The target was a bacterial YdhG-like domain-containing protein, possibly represented by only one of its domains.

Target sequence: MGRSRNTTDWTDASVDDFIAGQPSEKVRADSRALIELMSRITGEAPRMWGPTIVGFGSYHYRYASGREGDAPLAAFSPRRPELVIYVTPEALDAETMAGLGKHRATKACVYVKQLDDVNLDVLATLVERSISVAESTYPQDRS

Starting minibinder sequence: MKIEELKKEPGSAEFKVEFEDDIYIFDVDKDGVNAVLFPSGGIPIPVDADELLSDPKFEDVKKYIEEIFKEVIESLR

A model of the two together, with the target as the first chain:
């Protein structure tokens, strides 16, 4: 279904195996902490989104161009040497980002070297806001 | 296909690619490339950059990344 498909999509690959294969115990521990945080916020178990991204939950989007598909409500990638956290720009207000701790941000990603550098309550707020924006933008029939 | 530099800093660069009604935002640093699908007015969707760039139609983007990568490396020295 749909005229276009995402280049990246859900896979059946093991999240546990993916995390176990990361290069250091610190990255593995931080990844498990992100899994705990994002699973709690979304109420969903982690699934692989493509070969290197861990996603949580799902929503269906439809752009004005007619492009449509599914996407994770929350996602991260344990990319060395920084963790990549996928958030919508609407969640990235200056006051919140000032309270986050050490990070680098782009239009759609927050990069952190390790979770010890950030305030996890602020990070949870960013993830929650990003989810809320997605749900408001693409209302879903949730049952 | 249109490629537009958005930001360049020591160690990293961000650029936009427009191709057939799709908009992609790429981030490049010394450790690799990250990408999202990000049409105007939409929500960014994570994309595995290596999978995306394996498509021959993105060859011009691969060449642009190679040029940025050289600049990013030089800015770190």
């Amino acid at each position: 279904m749909g005229r276009s498909r995402n280049t990246t999509d859900w896979t059946d690959a093991s999240v546990d195996d993916f995390i176990a294969g990361q290069p250091s115990e610190k990255v593995r521990a931080d990844s498990r902490a992100l899994i705990e945080l994002m699973s709690r916020i979304t109420g969903e178990a982690p699934r692989m989104w493509g070969p290197t991204i861990v996603g949580f939950g799902s929503y269906h989007y439809r752009y004005a161009s007619g492009r449509e598909g599914d996407a994770p409500l929350a996602a991260f990638s344990p990319r060395r040497p920084e963790l990549v956290i996928y958030v919508t720009p609407e969640a990235l207000d200056a006051e919140t980002m000032a309270g986050l701790g050490k990070h680098r941000a782009t239009k759609a990603c927050v990069y952190v070297k390790q979770l010890d550098d950030v305030n996890l309550d602020v990070l949870a707020t960013l993830v929650e806001r990003s989810i809320s924006v997605a749900e408001s933008t693409y209302p879903q029939d949730r049952s | 296909m249109k490629i537009e530099e958005l930001k360049k800093e020591p160690g990293s660069a961000e650029f936009k690619v427009e191709f057939e009604d799709d908009i992609y935002i790429f981030d490049v640093d010394k450790d690799g490339v990250n990408a999202v699908l990000f049409p105007s007015g939409g929500i960014p969707i994570p994309v595995d950059a290596d999978e995306l760039l394996s498509d021959p139609k993105f060859e011009d983007v691969k060449k642009y990344i190679e040029e940025i990568f050289k600049e990013v490396i030089e800015s770190l020295r």

All structures and binding effects described here were predicted by computation, and none was measured in the laboratory.

The first variant carried K16->Q in the binder's second strand, and predicted binding was essentially unchanged. Neither lysine nor glutamine made a lasting contact with the target, which probably explains why the charge was dispensable. Binder V33 gained a backbone hydrogen bond to target R79, but the starting design was kept.

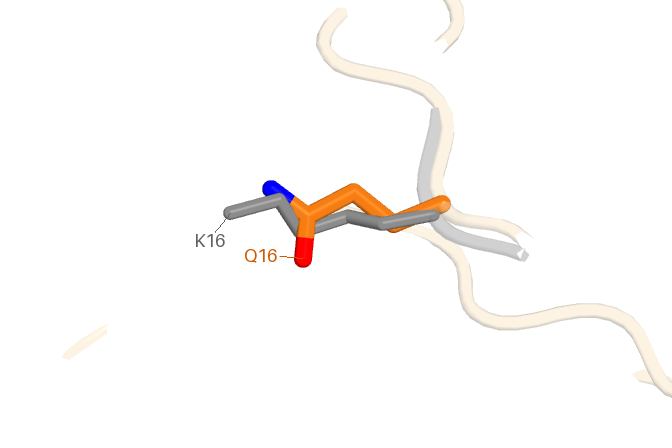
K16->Q, with no target residue near enough to draw; close-ups show old side chains in gray, new ones in orange and target residues in blue. Only one of the repeated predictions is pictured each time, with dashes for its possible hydrogen bonds; some don't hold up in repeat predictions, and the text doesn't count them.

Combining D21->N, F38->Y and E51->D also left predicted affinity about where it had been. Binder Y38, in the fourth strand, preserved the phenylalanine's contact with target P89 and reached K107 as well. Loop position 21 still only grazed target S65, while the shorter D51 in the first helix drew back from target P51. These small gains and losses may have cancelled, and none of the substitutions was retained.

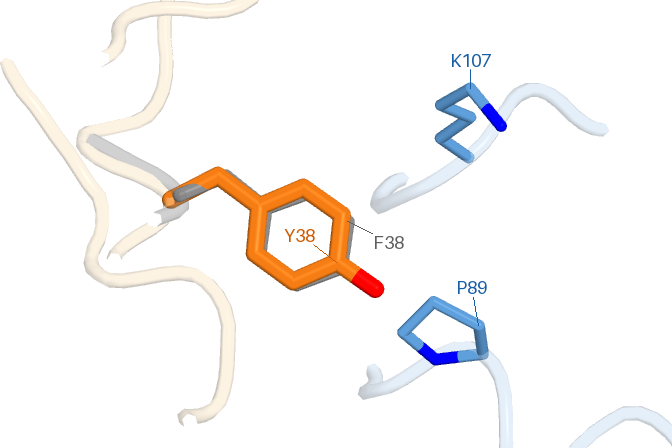
F38->Y beside target P89 and K107.

With P39->V alone, the binder was far less likely to bind, by the model. The proline, in the fourth strand, had rested against target Y63. The variant could not be placed reliably on the target, so no new contacts were available to explain the loss. One possibility is that a side chain branching so close to the backbone fits this position poorly.

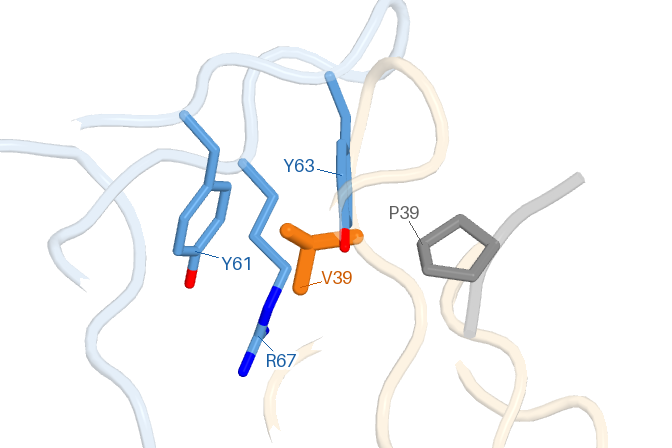
P39->V near target Y61, Y63 and R67, with the variant superimposed on the earlier design's pose.

A variant with L6->A, D48->E and L52->Q ranked lower than the starting design and bound in a different modelled pose. Alanine gave up the contact that binder L6 had made with target K107. Loop residue D48 had sat against target T8, P51 and T52, whereas E48 now lay near target E90, where like charges would repel. Binder Q52 lost the leucine's packing on target T7 and only brushed P89 and K107. Removing the leucines may have unsettled the pose, but no substitution was isolated.

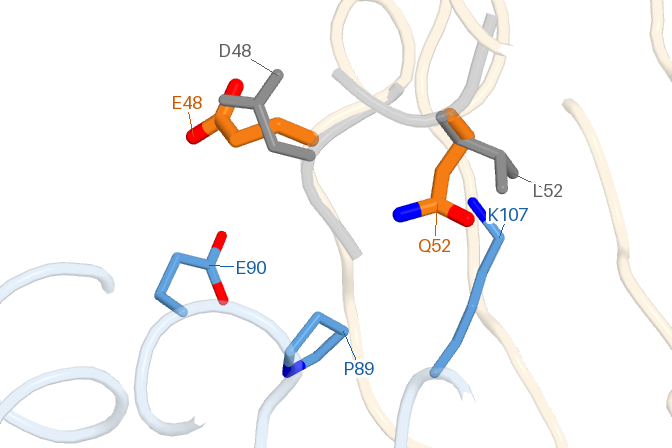
D48->E and L52->Q near target P89, E90 and K107, with the old binder superimposed on the new pose.

Predicted affinity decreased sharply with E14->R, D21->A, Y24->F and P44->L. Binder positions 14, 21 and 24 had little contact with the target before or after. In the fifth strand, L44 kept the proline's contacts with target T88 and A108 but exchanged P89 for Y86. The pose shifted, breaking the hydrogen bonds from binder D27 to target Y111 and from binder N34 to target Y86. Leucine's longer reach could have contributed to that displacement.

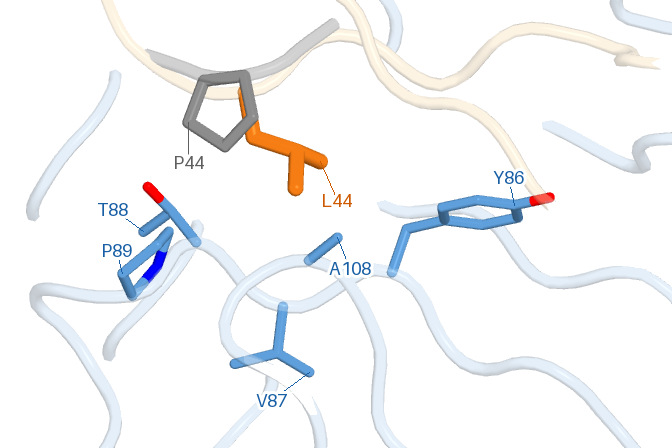
P44->L among target Y86, V87, T88, P89 and A108.

The set D22->E, D31->Y and D48->E improved predicted binding. Binder E22 preserved the salt bridge with target R67, and Y31 stayed on target P81 while losing R80. The main contact change was at binder position 48, where glutamate packed along target T8, G50, P51, T52 and I53 and added hydrogen bonds to the backbone of T52 and I53. Its extra methylene plausibly brought the carboxylate within reach of those backbone amides, although the credit could not be separated. This became the best design so far, with all three substitutions carried forward.

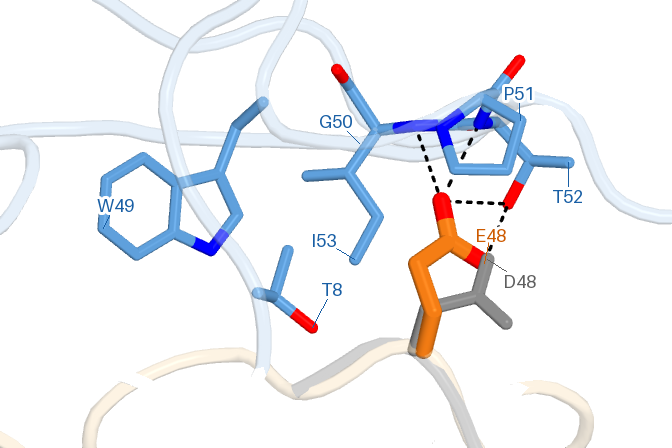
D48->E beside target T8 and the segment from W49 to I53.

Applying E22->D, Y31->D, E48->D and E51->D to that design reduced predicted binding. Binder D48 kept its hydrogen bonds to target T8 and T52 but no longer reached the backbone of T52 and I53. Binder D22 retained the salt bridge to target R67 with less packing, D31 regained target R80, and D51 stayed on target P51. Since three of these substitutions undid the previous set, the result supported that set's benefit without singling out a member.

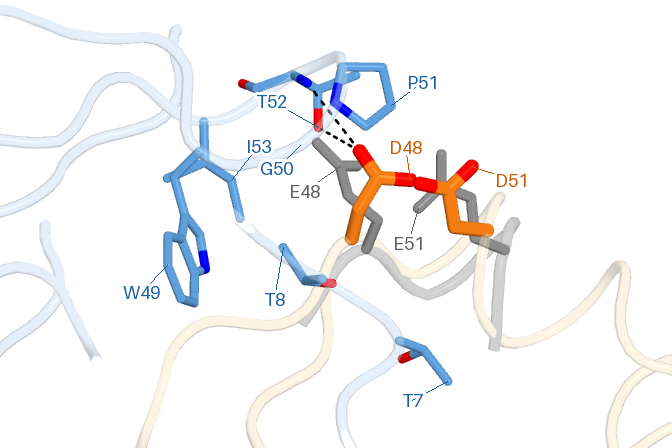
E48->D and E51->D near target T7, T8 and W49 to I53.

The single substitution A35->T ranked far lower than the best design so far. The alanine, in the fourth strand, had made only marginal contact with target Y86. With threonine the binder adopted another pose, in which the backbone at position 35 hydrogen-bonded to target Y63. The original arrangement may have left little room for a larger, polar side chain.

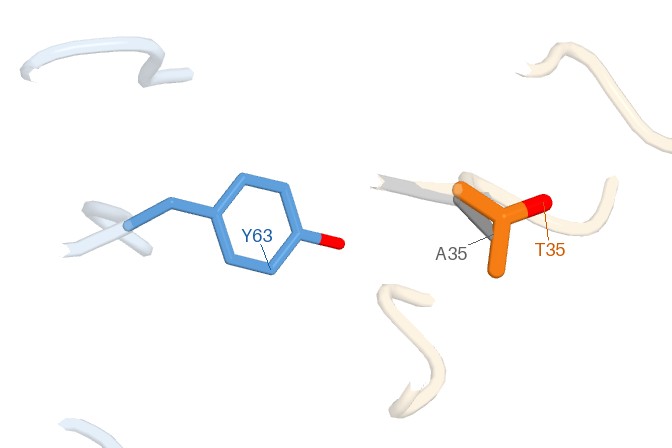
A35->T and target Y63, with the old binder superimposed on the new pose.

G32->E, F38->H, P39->M and P46->N together caused a large fall in predicted affinity, and no dependable pose emerged. Binder G32 had lain at the edge of target R79, F38 on target P89 and P39 on target Y63. Binder P46, in the fifth strand, had packed among target I53, P72 and Y86, with a backbone hydrogen bond to W49. A polar asparagine would be expected to suit that largely nonpolar pocket poorly, but any of the substitutions could have contributed.

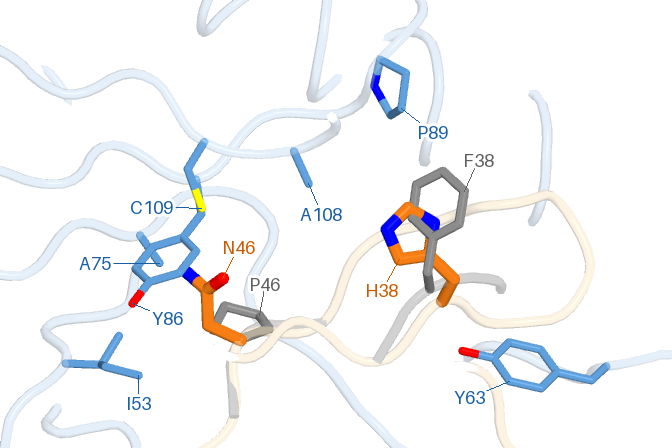
P46->N and F38->H near target I53, Y63, A75, Y86, P89, A108 and C109, with the variant superimposed on the earlier design's pose.

Predicted binding was greatly reduced by N34->Q, V36->G and E48->D. Binder N34 had hydrogen-bonded to target R79, Y86 and Y111, and the longer glutamine kept only the bond to Y86. Glycine removed the packing of binder V36 against target Y86 and A108, and may also have loosened the fourth strand. Binder D48 again fell short of the target backbone at T52 and I53. Each substitution thus gave up specific interactions.

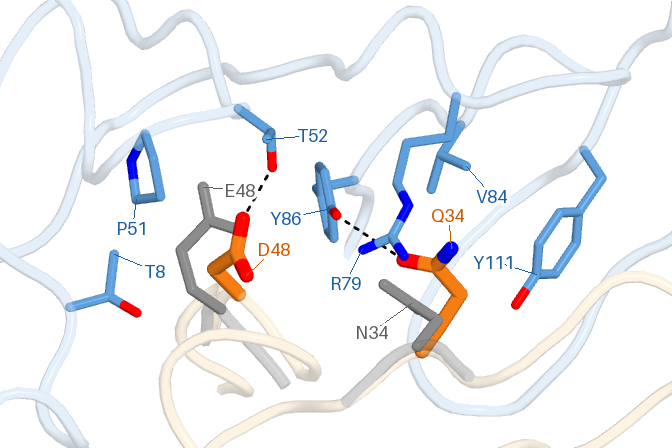
E48->D and N34->Q with target T8, P51, T52, R79, V84, Y86 and Y111.

By the model, a binder carrying P39->M, P46->H, E48->T and E51->M was much less likely to bind. Its pose shifted, and binder M39 and M51 lost the contacts with target Y63 and P51, respectively. Binder H46 kept target Y86 and hydrogen-bonded to the backbone of A108, but left I53 and P72, suggesting a poor fit to the proline's pocket. Binder T48 lacked the glutamate's hydrogen bonds to target T52 and I53. The salt bridges from binder D27 and D29 to target R104 also disappeared.

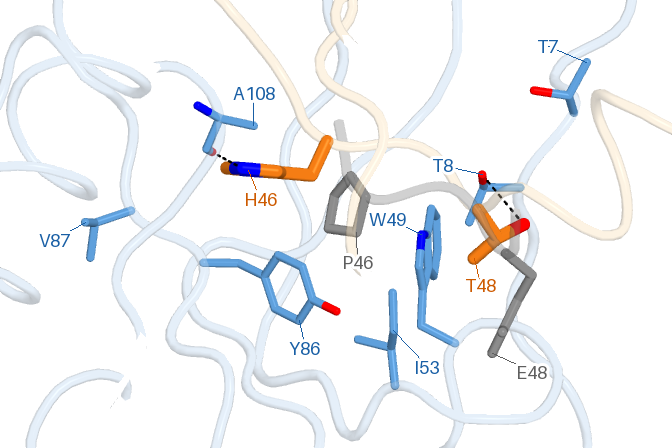
E48->T and P46->H with target T7, T8, W49, I53, Y86, V87 and A108.

The combination E14->T, G41->Q, I45->T and P46->L ranked far lower and yielded no trustworthy pose. Binder E14 had hydrogen-bonded to the backbone of target K107, G41 had lain just beside target T137, and I45 had packed against target Y61, Y63 and A71. Threonine offers less nonpolar surface to those tyrosines, and leucine may have crowded the pocket around binder position 46. Without a pose, neither explanation could be checked.

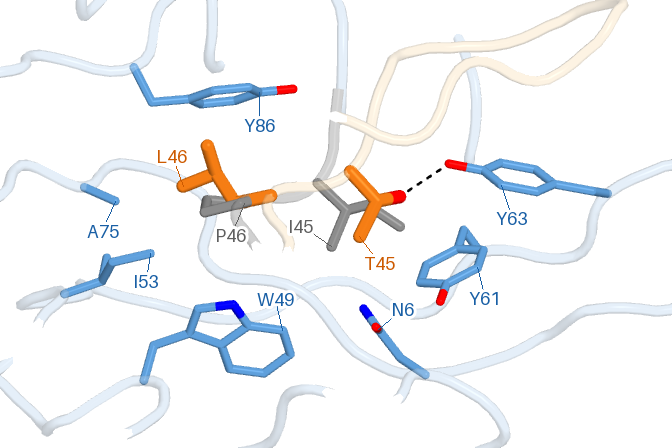
P46->L and I45->T near target N6, W49, I53, Y61, Y63, A75 and Y86.

With A35->F, P39->S, I45->Q and E48->M, predicted affinity decreased steeply and the binder moved on the target. Binder F35 reached target C109 and Y111, while S39 kept only a glancing contact with Y63. Binder Q45 stayed on target Y61 and hydrogen-bonded to Y59, but lost Y63 and A71. Binder M48 packed on target T8 and P51, yet had no carboxylate to bond with T52 and I53. The new contacts evidently did not make up for these losses.

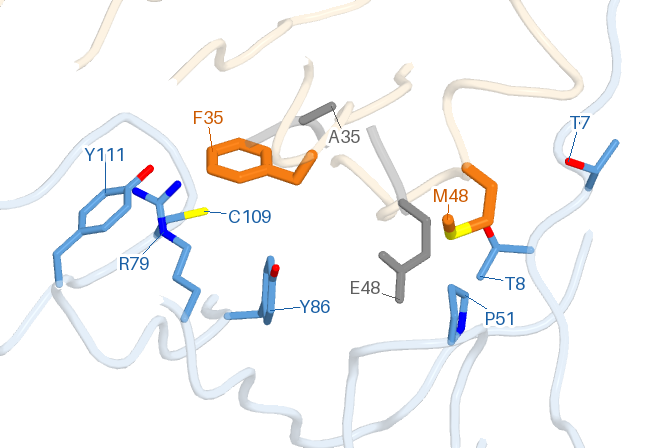
E48->M and A35->F with target T7, T8, P51, R79, Y86, C109 and Y111.

E14->Q, V33->Q, I45->F and E48->L left predicted binding much reduced, with no reliable placement on the target. Leucine could not supply the side-chain hydrogen bonds of binder E48, and phenylalanine may have been too bulky for the space beside target Y61 and Y63. Binder E14 had contacted target T106 and K107, and V33 had bonded to target R79 through its backbone. What became of these contacts was unknown.

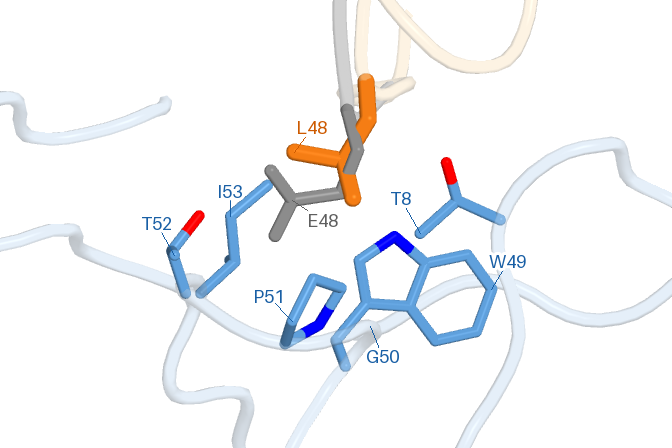
E48->L beside target T8 and W49 to I53.

On its own, P46->A ranked lower than the best design so far. Binder A46 preserved the backbone hydrogen bond to target W49 and the packing against I53 and Y86, but did not reach P72. Alanine probably underfilled the pocket, and it also lacks the ring that restrains proline's backbone.

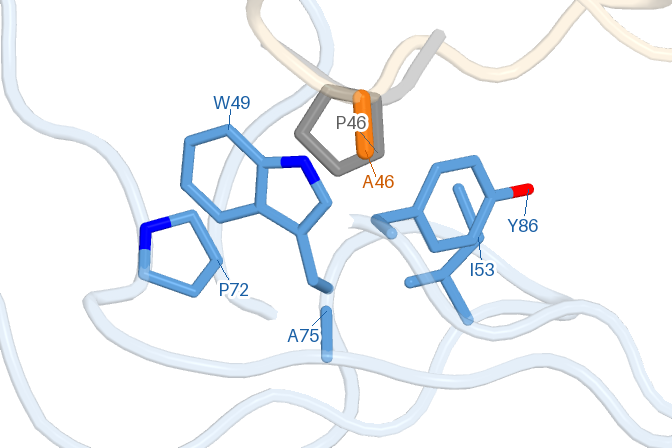
P46->A among target W49, I53, P72, A75 and Y86.

At the same position, P46->F produced a large decrease in predicted affinity. The backbone bond to target W49 survived, but the aromatic ring lay against A75 and Y86 and lost I53 and P72. Binder N34 also lost its hydrogen bond to target Y86, and gains elsewhere did not compensate. Together with the alanine result, this suggested a proline-sized pocket that tolerated excess bulk less well than a small gap.

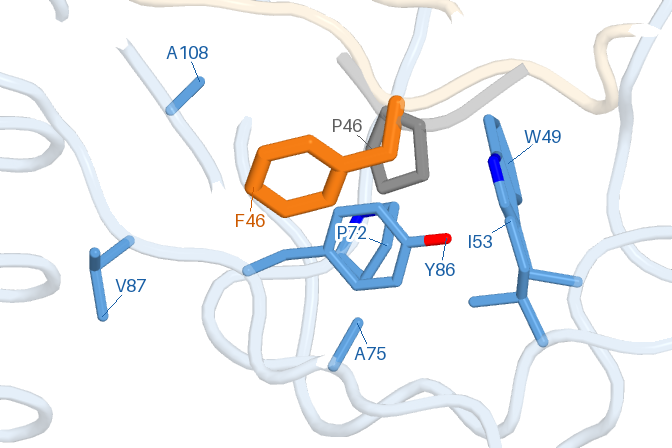
P46->F among target W49, I53, P72, A75, Y86, V87 and A108.

The variant with I25->V, V36->E, I43->V and E48->F was less likely to bind, according to the model. Binder V25 packed more closely on target K107, and V43 traded target Y59 for T137 and Y138, forming a backbone hydrogen bond to the latter. In contrast, binder E36 lost target Y86, and F48 retained only target P51 and the backbone bond to T8. The losses at positions 36 and 48 seemed the likelier causes.

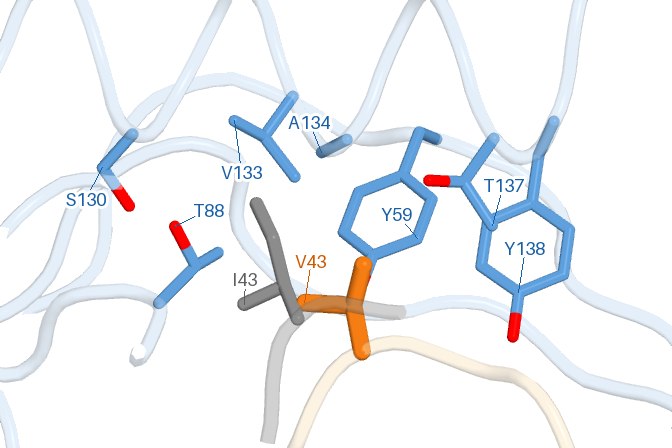
I43->V with target Y59, T88, S130, V133, A134, T137 and Y138.

Predicted affinity increased with the single substitution P44->V. Binder V44 kept target T88 and A108 and contacted V87 in place of P89, while binder I43 moved off T88. This modest exchange did not clearly explain the gain. Valine favors strand geometry and has a backbone NH that proline lacks, and it is more compact than the leucine tried earlier, all of which may have helped. V44 was carried forward in the new best design so far.

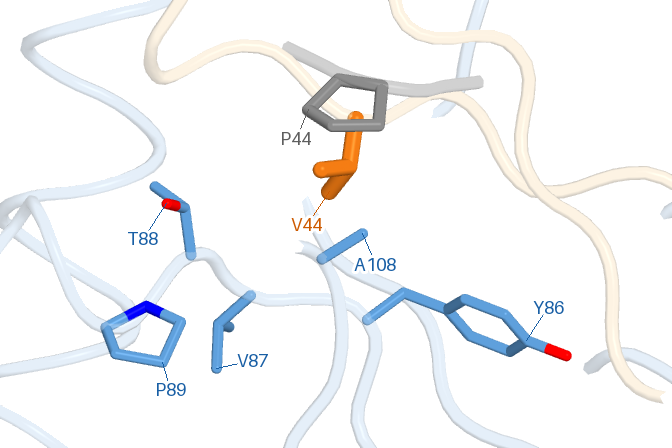
P44->V among target Y86, V87, T88, P89 and A108.

Adding S12->F, P39->L, S40->P and I43->V improved predicted binding, and all four were retained. Binder F12 packed on target R104 and T106, where serine had only grazed R104. Binder L39 extended the proline's contact with target Y63 to Y61 and Y138, while P40 packed on Y63 and made a backbone hydrogen bond to Y138. Binder V43 preserved the isoleucine's contacts with target V133, A134, T137 and Y138. Fuller coverage of the tyrosines was a plausible cause, though no substitution was isolated. Proline was therefore not essential at position 39, at least with P40 beside it.

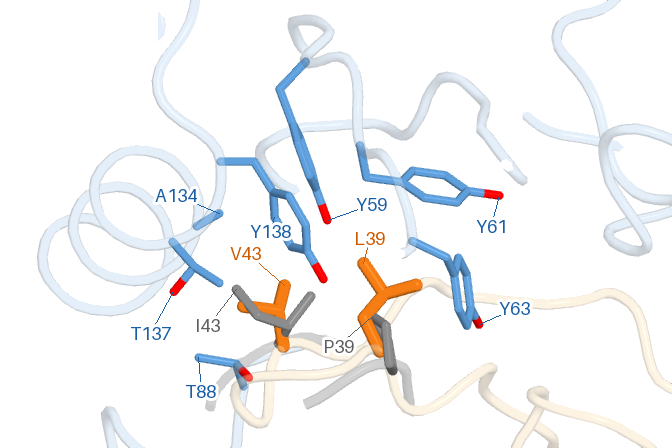
I43->V and P39->L with target Y59, Y61, Y63, T88, A134, T137 and Y138.

That variant was the best overall, ranking far higher than the starting design with a confidently predicted interface. It carried S12->F, D22->E, D31->Y, P39->L, S40->P, I43->V, P44->V and D48->E.

Final sequence: MKIEELKKEPGFAEFKVEFEDEIYIFDVDKYGVNAVLFLPGGVVIPVEADELLSDPKFEDVKKYIEEIFKEVIESLR

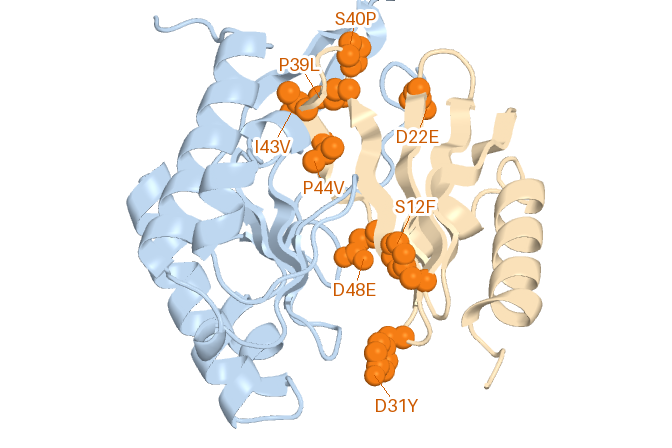
The final complex, with the target in pale blue, the binder in pale orange and side chains that differ from the start as orange spheres.

For this target, the predictions favor an interface built on the binder's fourth and fifth strands, with closely fitted nonpolar side chains. These are proline at 46 between target W49, I53, P72 and Y86, and valine at 44, where the final backbone hydrogen-bonded to target T88. With less direct evidence, they include V36 on target Y86 and A108, V43 on the target helix from V133 to T137, and L39, P40 and I45 against the tyrosine patch of Y61, Y63 and Y138. Binder F12 adds packing on target R104 and T106.

The favored polar anchors are glutamate at binder position 48, long enough to reach the target backbone at T52 and I53, and N34 and D27, bonding to target Y86 and Y111. Acidic binder residues at 20 to 22 and at 29 complement target R67, R80 and R104. The predictions argue against enlarging A35, putting valine at 39, or making position 46 smaller or bulkier. They also disfavor, though only through combined substitutions, polar residues at 36, 45 or 46 and any loss of glutamate at 48.